User: What is the target, and where does the binder sit?

Expert: The target is a bacterial GNAT family N-acetyltransferase, possibly one domain of a larger protein. The binder, a 65-residue minibinder, sits against a mostly helical patch of its surface.

User: Here are the starting sequences.

Target: MNPSIRTARLSDIPAIMALRLNVRENRLQDPGRITQACYLSYLTGRRRTWVAEDETQLLGFVCSDRDDARIWALFIAPESEGKGIGKALLQQAVDWLHAGGCHKLQLSTEPGTRAEGFYRHLGWQSLGLTEEGEVGFLLTSPSD

Binder: MEFTPEIVAKHEYNHKMSIELFDELVKNASKYTDEEQLDLLAKAIEFYDSDLAYLKAYRKWRRAQ

Predicted structure:
Amino acid sequence: MNPSIRTARLSDIPAIMALRLNVRENRLQDPGRITQACYLSYLTGRRRTWVAEDETQLLGFVCSDRDDARIWALFIAPESEGKGIGKALLQQAVDWLHAGGCHKLQLSTEPGTRAEGFYRHLGWQSLGLTEEGEVGFLLTSPSD
Amino acid sequence: MEFTPEIVAKHEYNHKMSIELFDELVKNASKYTDEEQLDLLAKAIEFYDSDLAYLKAYRKWRRAQ
């Protein structure tokens, strides 16, 4: 049984929010800071969200933004980690950003986490700490 | 940029509209086809983004005071 990746729908938002609250790293200190409206705003237009799922549950999601050339969120359910789902979701978002003309892609993540090592392994360049205390990363298009 | 009563009123309208449209979608999605849901969502996001742009500009203006 293989997980599939598709664009997120409005009905996915509760599961996305629940998954975000249950991760073991990059935990939200204040869950109310990221509102339902924020996740809804990533569903269409200049932003896009994809989900990875099997027949019974959401396994992960990725949110990206063509206005900022940014991957805003990428999270995998703890029980689904280590199965290549994160890499597949990331590639989906990267491909979509490239198709929209974004060639210098950015993201940030909590320092000292497995996510930091994940991005370095996939060729993202560390930009050091942001004002918020996260590590910034840059991916430049292979053609330049 | 000046924060005139007209600009403040536009921000308040954009904020109200985004909340109303998102709430309508969350509570009443089944009344709409998939295409109608996407159209409403796109409009809600338009208002949401306008409200965010206002807040960003206002914060920048406040720091310069």
């Amino acid at each position: 049984m293989n997980p599939s990746i598709r664009t997120a729908r409005l009905s996915d938002i509760p599961a996305i929010m629940a998954l975000r609250l249950n991760v073991r790293e990059n935990r939200l200190q204040d869950p109310g800071r990221i509102t339902q409206a924020c996740y809804l705003s990533y569903l269409t237009g200049r932003r896009r969200t994809w989900v990875a799922e099997d027949e019974t549950q959401l396994l992960g999601f990725v949110c990206s933004d063509r206005d900022d050339a940014r991957i805003w969120a990428l999270f995998i359910a703890p029980e689904s980690e280590g199965k290549g789902i994160g890499k597949a979701l990331l590639q989906q978002a990267v491909d979509w950003l490239h198709a929209g003309g974004c060639h210098k892609l950015q993201l940030s993540t909590e320092p000292g986490t497995r996510a930091e090592g994940f991005y370095r392994h996939l060729g993202w360049q560390s930009l050091g700490l942001t004002e918020e205390g996260e590590v910034g990363f840059l991916l430049t298009s292979p053609s330049d | 940029m000046e924060f005139t009563p007209e600009i403040v009123a536009k921000h308040e309208y954009n904020h109200k509209m985004s909340i109303e449209l998102f709430d309508e979608l969350v509570k009443n999605a089944s009344k709409y086809t998939d295409e109608e849901q996407l159209d409403l969502l796109a409009k809600a996001i338009e208002f949401y983004d306008s409200d965010l742009a206002y807040l960003k500009a206002y914060r920048k203006w406040r720091r310069a005071q």

Which residues form the site?

Expert: It centres on the target's helical stretch from Q36 to L43, with L10, T44 and R47 nearby. Every structure and every effect on binding described here comes from computation, not experiment.

User: The first step is F47Y. The binder's F47, in helix 2, has no steady target contact. What happens?

Expert: Predicted binding is essentially unchanged. The tyrosine makes no steady contact either, so its hydroxyl probably has little to act on. The starting design stays.

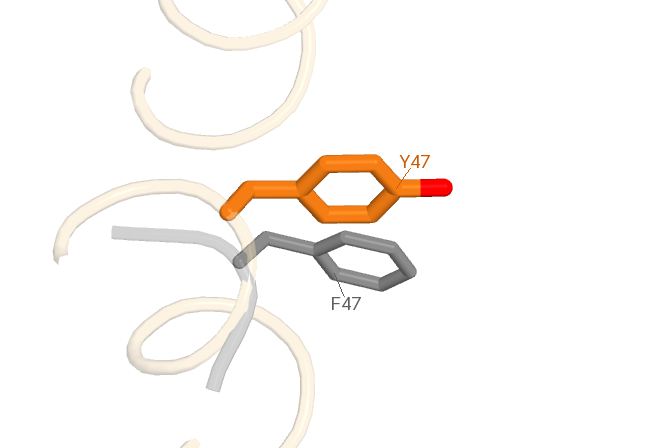
F47Y, with no target residue close enough to draw; close-ups show old side chains in gray, new ones in orange and target residues in blue. The close-ups each come from a single predicted structure, whose polar contacts are dashed; the description keeps to bonds found in a majority of the models.

User: Next come L41Y, Y48S and D49E in helix 2. L41 packs against target L43 and T44, Y48 against target A37 and S41, and D49 forms a salt bridge with target R47.

Expert: This ranks far worse, with no reliable binding pose. Added bulk at 41 or the lost ring at 48 could spoil the fit, but the three edits cannot be separated.

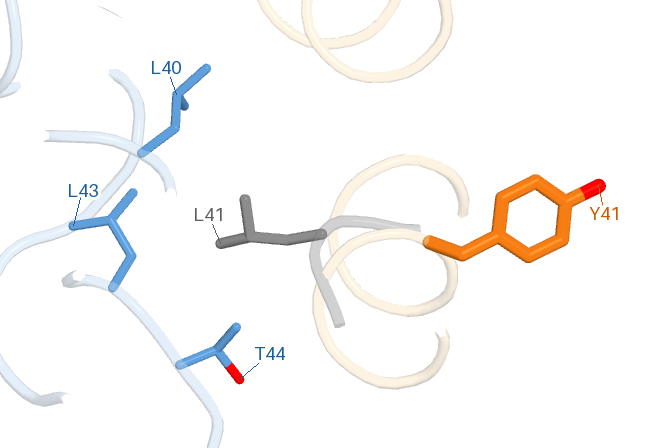
L41Y beside target L40, L43 and T44.

User: What about D49N alone, removing the charge that pairs with target R47?

Expert: It ranks about the same and is not kept. N49 has no steady contact, and the pose shifts: binder V26 meets target P14 and binder Q37 meets target L10, while Y48 leaves target S41. The salt bridge seems dispensable here, perhaps because the new contacts compensate.

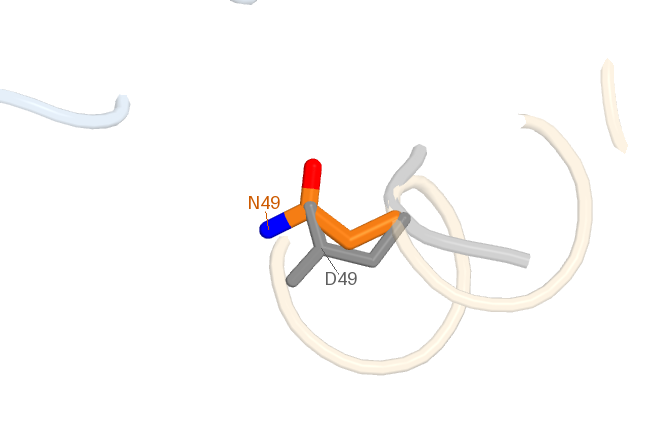
D49N, with the old binder laid onto the new pose and no target residue close enough to draw.

User: Now F22Y and T33S. F22, in helix 1, rests on target A37, L40 and S41, while the loop residue T33 has no steady contact.

Expert: Predicted binding is greatly reduced, and the binder finds no dependable placement. Burying a hydroxyl against that largely nonpolar patch may be costly, though the loop edit could contribute.

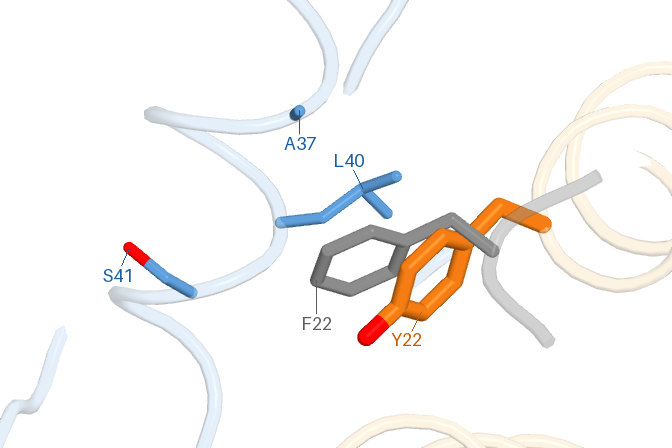
F22Y beside target A37, L40 and S41.

User: How about F22M, D34E and I45V? F22 covers that same patch. In helix 2, D34 has no steady contact and I45 lies against target S41.

Expert: The design ranks far better and becomes the best design so far, carrying all three edits forward. M22 packs against target A37 and L40, V45 against S41 and T44, and E34 grazes R9. Binder I19 also gains target A37, and binder D23 hydrogen-bonds to target Q36. Flexible methionine and smaller valine may let the helices settle closer, but no single edit can take the credit.

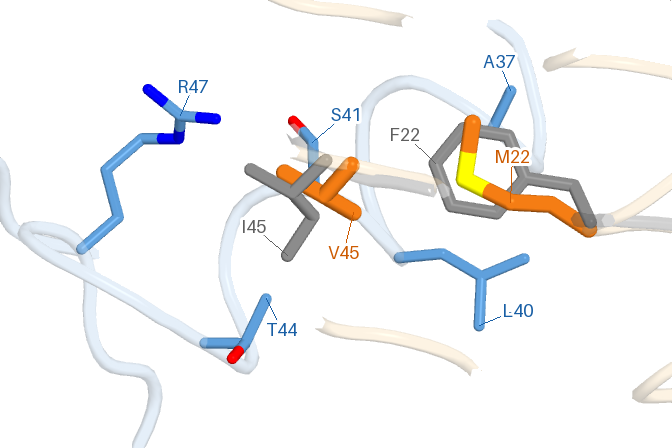
I45V and F22M with target A37, L40, S41, T44 and R47.

User: From that design, take L25I and L41F. L25, in helix 1, touches target L10, and L41 now contacts target L10, L40, L43 and T44.

Expert: Predicted binding is sharply reduced, with no trustworthy pose, so both leucines stay. Phenylalanine may be too large for the space among those four residues, and isoleucine's branch near the backbone could also disturb packing.

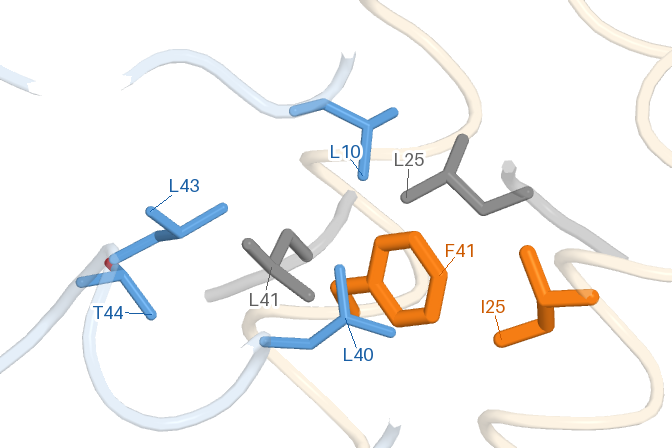
L41F and L25I with target L10, L40, L43 and T44.

User: And N14D, K27A and F47Y? None of these binder residues touches the target steadily.

Expert: Predicted binding is about the same, and the edits are not kept. The replacements also stay out of contact, which probably explains their small effect.

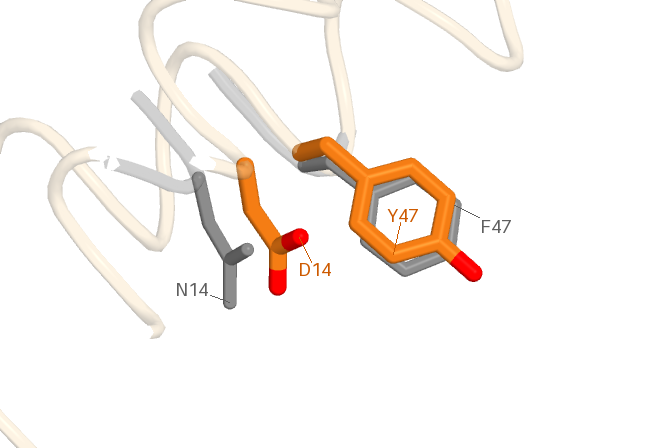
N14D and F47Y, with no target residue close enough to draw.

User: What does M22R do, where methionine lies against target A37 and L40?

Expert: It ranks far worse, and no clear pose emerges. As a lone edit, it shows that this position matters. Arginine is long and flexible like methionine, but its charge is probably a poor match for alanine and leucine.

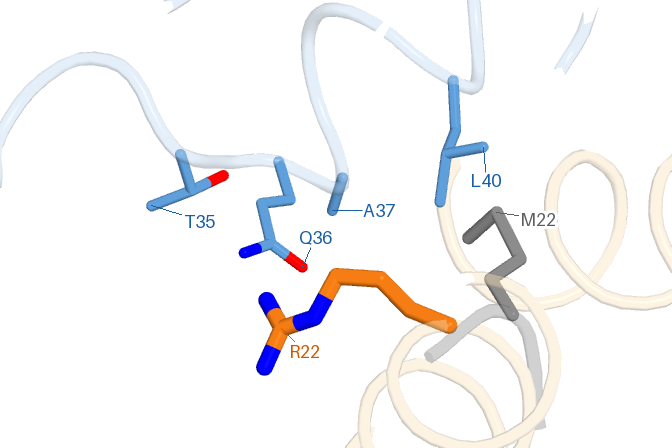
M22R near target T35, Q36, A37 and L40.

User: The next step pairs V45W with D49E. V45 contacts target S41 and T44, and D49 bridges to target R47.

Expert: Predicted binding is much reduced. W45 sits on target A37 and S41, and E49 has no steady contact. Binder V26 gains target P14, but I19 loses target A37 and Y48 loses target S41. Since losing the salt bridge was tolerated earlier, tryptophan crowding its neighbours is the likelier cause, though it is not isolated.

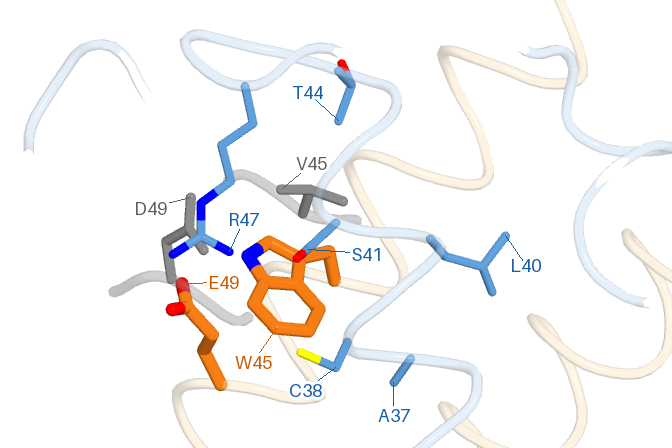
V45W and D49E with target A37, C38, L40, S41, T44 and R47.

User: Consider D23N, V45S and Y48F. D23 hydrogen-bonds to target Q36, V45 touches target S41 and T44, and Y48 touches target A37 and S41.

Expert: The combination ranks far worse and has no reliable pose. It removes a charge, some nonpolar surface and a hydroxyl from three contacting residues, and any of those losses might matter.

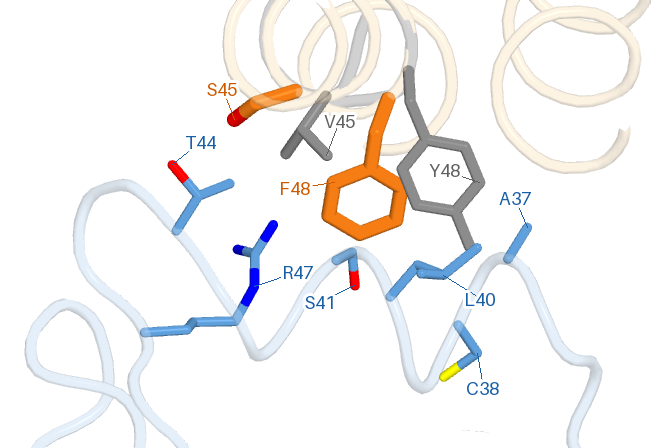
Y48F and V45S, laid onto the earlier design's pose, with target A37, C38, L40, S41, T44 and R47.

User: What about A9R, L41F and A42S? Binder A9 has no steady contact, L41 sits among target L10, L40, L43 and T44, and A42 just brushes target T44.

Expert: Predicted binding is heavily reduced, without a settled pose. L41F recurs here with different partners, which strengthens the suspicion that a ring fits poorly there.

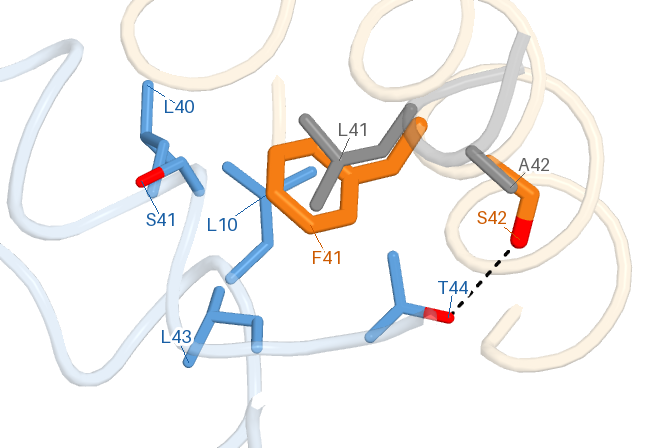
L41F and A42S with target L10, L40, S41, L43 and T44.

User: Then L21K, in helix 1, where the leucine has no steady target contact?

Expert: Predicted binding is improved, and K21 joins the best design so far. The lysine makes no steady contact either, although neighbouring M22 now also reaches target S41. Lysine may suit an exposed position better, but the contacts do not fully explain the gain.

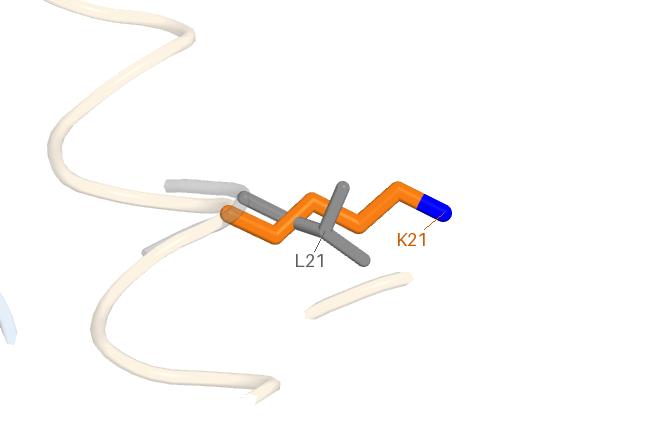
L21K, with no target residue close enough to draw.

User: Next is A42L, replacing the alanine at the edge of target T44.

Expert: It ranks worse and is dropped. L42 does pack against T44, but binder L41 loses target L10. The extra bulk may tilt helix 2, trading a useful hydrophobic contact for a less valuable one.

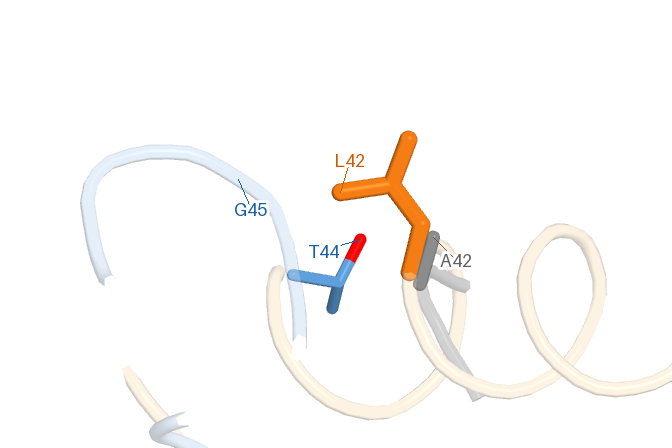
A42L beside target T44 and G45.

User: And Y48R, where the tyrosine lies on target A37 and S41?

Expert: Predicted binding is reduced, so tyrosine stays. R48 comes close to target R47, and repulsion between the positive charges probably adds to the cost of losing the ring's packing.

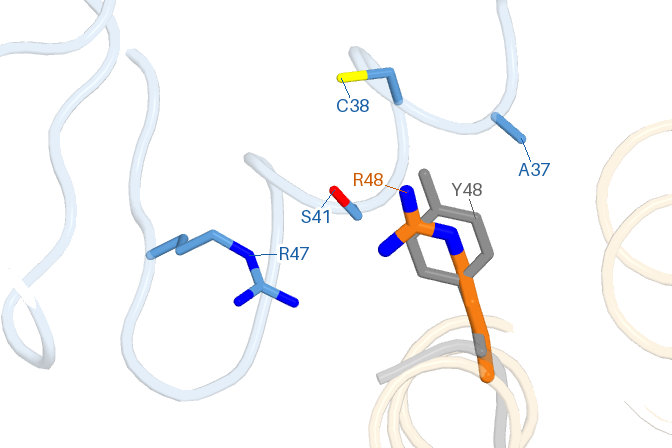
Y48R with target A37, C38, S41 and R47.

User: Now P5E, D23K and Q37R. Binder P5 has no steady contact, D23 hydrogen-bonds to target Q36, and Q37 packs against target L10.

Expert: These rank far worse. E5 stays out of contact, K23 only skims target Q36, and R37 still touches target L10. Binder L25 loses L10, and E34 loses the salt bridge it has by now formed with target R9. The missing hydrogen bond and added positive charge near R9 are both plausible causes.

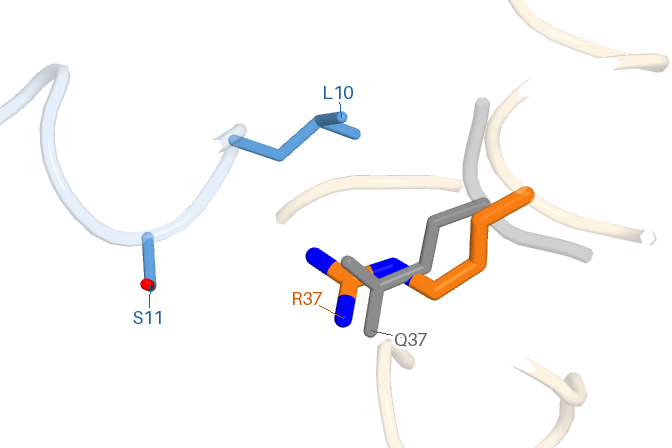
Q37R beside target L10 and S11.

User: What of I7V, E34D and L41F? Binder I7 has no steady contact, E34 pairs with target R9, and L41 contacts target L10, L40, L43 and T44.

Expert: Predicted binding is greatly reduced, with no convincing pose. The shorter aspartate may fail to reach R9. Every aromatic replacement at 41 has also fared badly, though always alongside other edits.

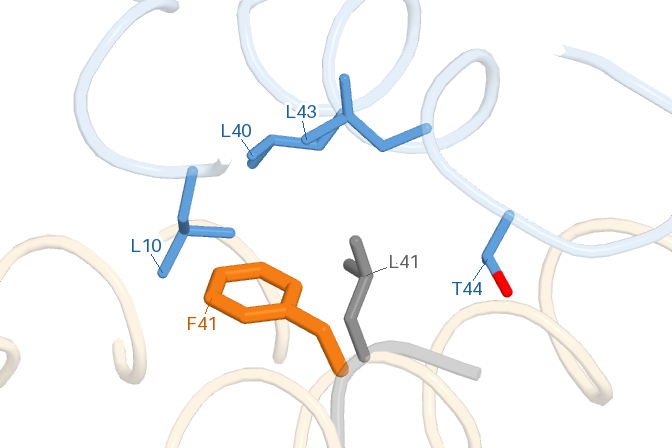
L41F among target L10, L40, L43 and T44.

User: How do Y13A and A29L fare? Both are in helix 1, and neither old residue has a steady target contact.

Expert: The pair ranks better, and both edits are kept. A13 remains out of contact, while L29 packs against target L10 and S11, and binder L38 also gains L10. Enclosing that leucine in more hydrophobic surface is the likely benefit, although Y13A may contribute.

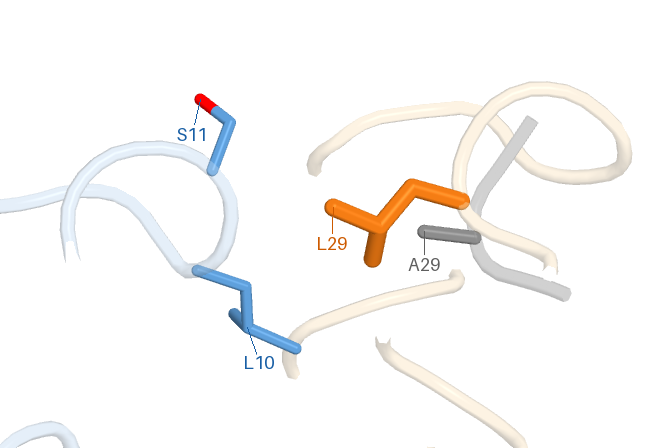
A29L beside target L10 and S11.

User: Which design is best overall?

Expert: The one carrying Y13A, L21K, F22M, A29L, D34E and I45V. It ranks far better than the start, and its interface is predicted with confidence.

Final binder: MEFTPEIVAKHEANHKMSIEKMDELVKNLSKYTEEEQLDLLAKAVEFYDSDLAYLKAYRKWRRAQ

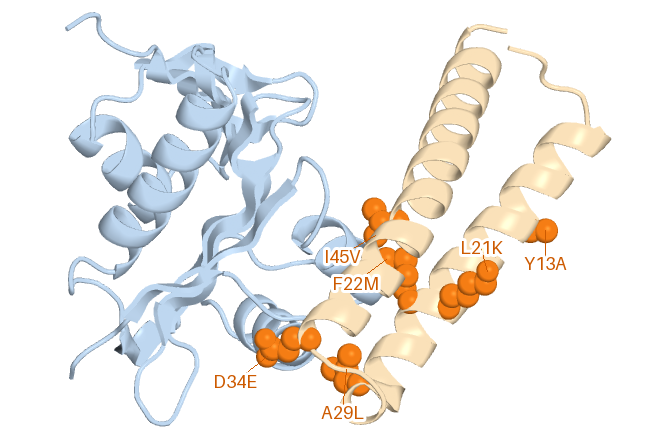
The final complex, with the target pale blue, the binder pale orange and side chains that differ from the start as orange spheres.

User: So what does this target want from a binder?

Expert: The predictions favor well-fitted, mostly nonpolar packing in two adjoining areas. Target L10 is surrounded by binder L25, L29, Q37, L38 and L41, with L41 also spanning target L40, L43 and T44. The target's Q36 to T44 face takes binder I19, M22, V26, V45 and Y48. That suggests leucine at 41, a flexible nonpolar residue at 22, a compact one at 45, tyrosine at 48 and a small residue at 42.

Around this core, the favored design places acidic side chains: D23 at target Q36, E34 at target R9 and D49 at target R47, though the last was dispensable in the starting design. Away from the contacts, lysine is favored over leucine at 21.

The clearest things to avoid, each shown by a single edit, are arginine at binder 22 or 48 and leucine at 42. Aromatic rings at 41, tryptophan or serine at 45, and positive charges at 23 and 37 also look unfavorable, but that evidence comes only from combined edits.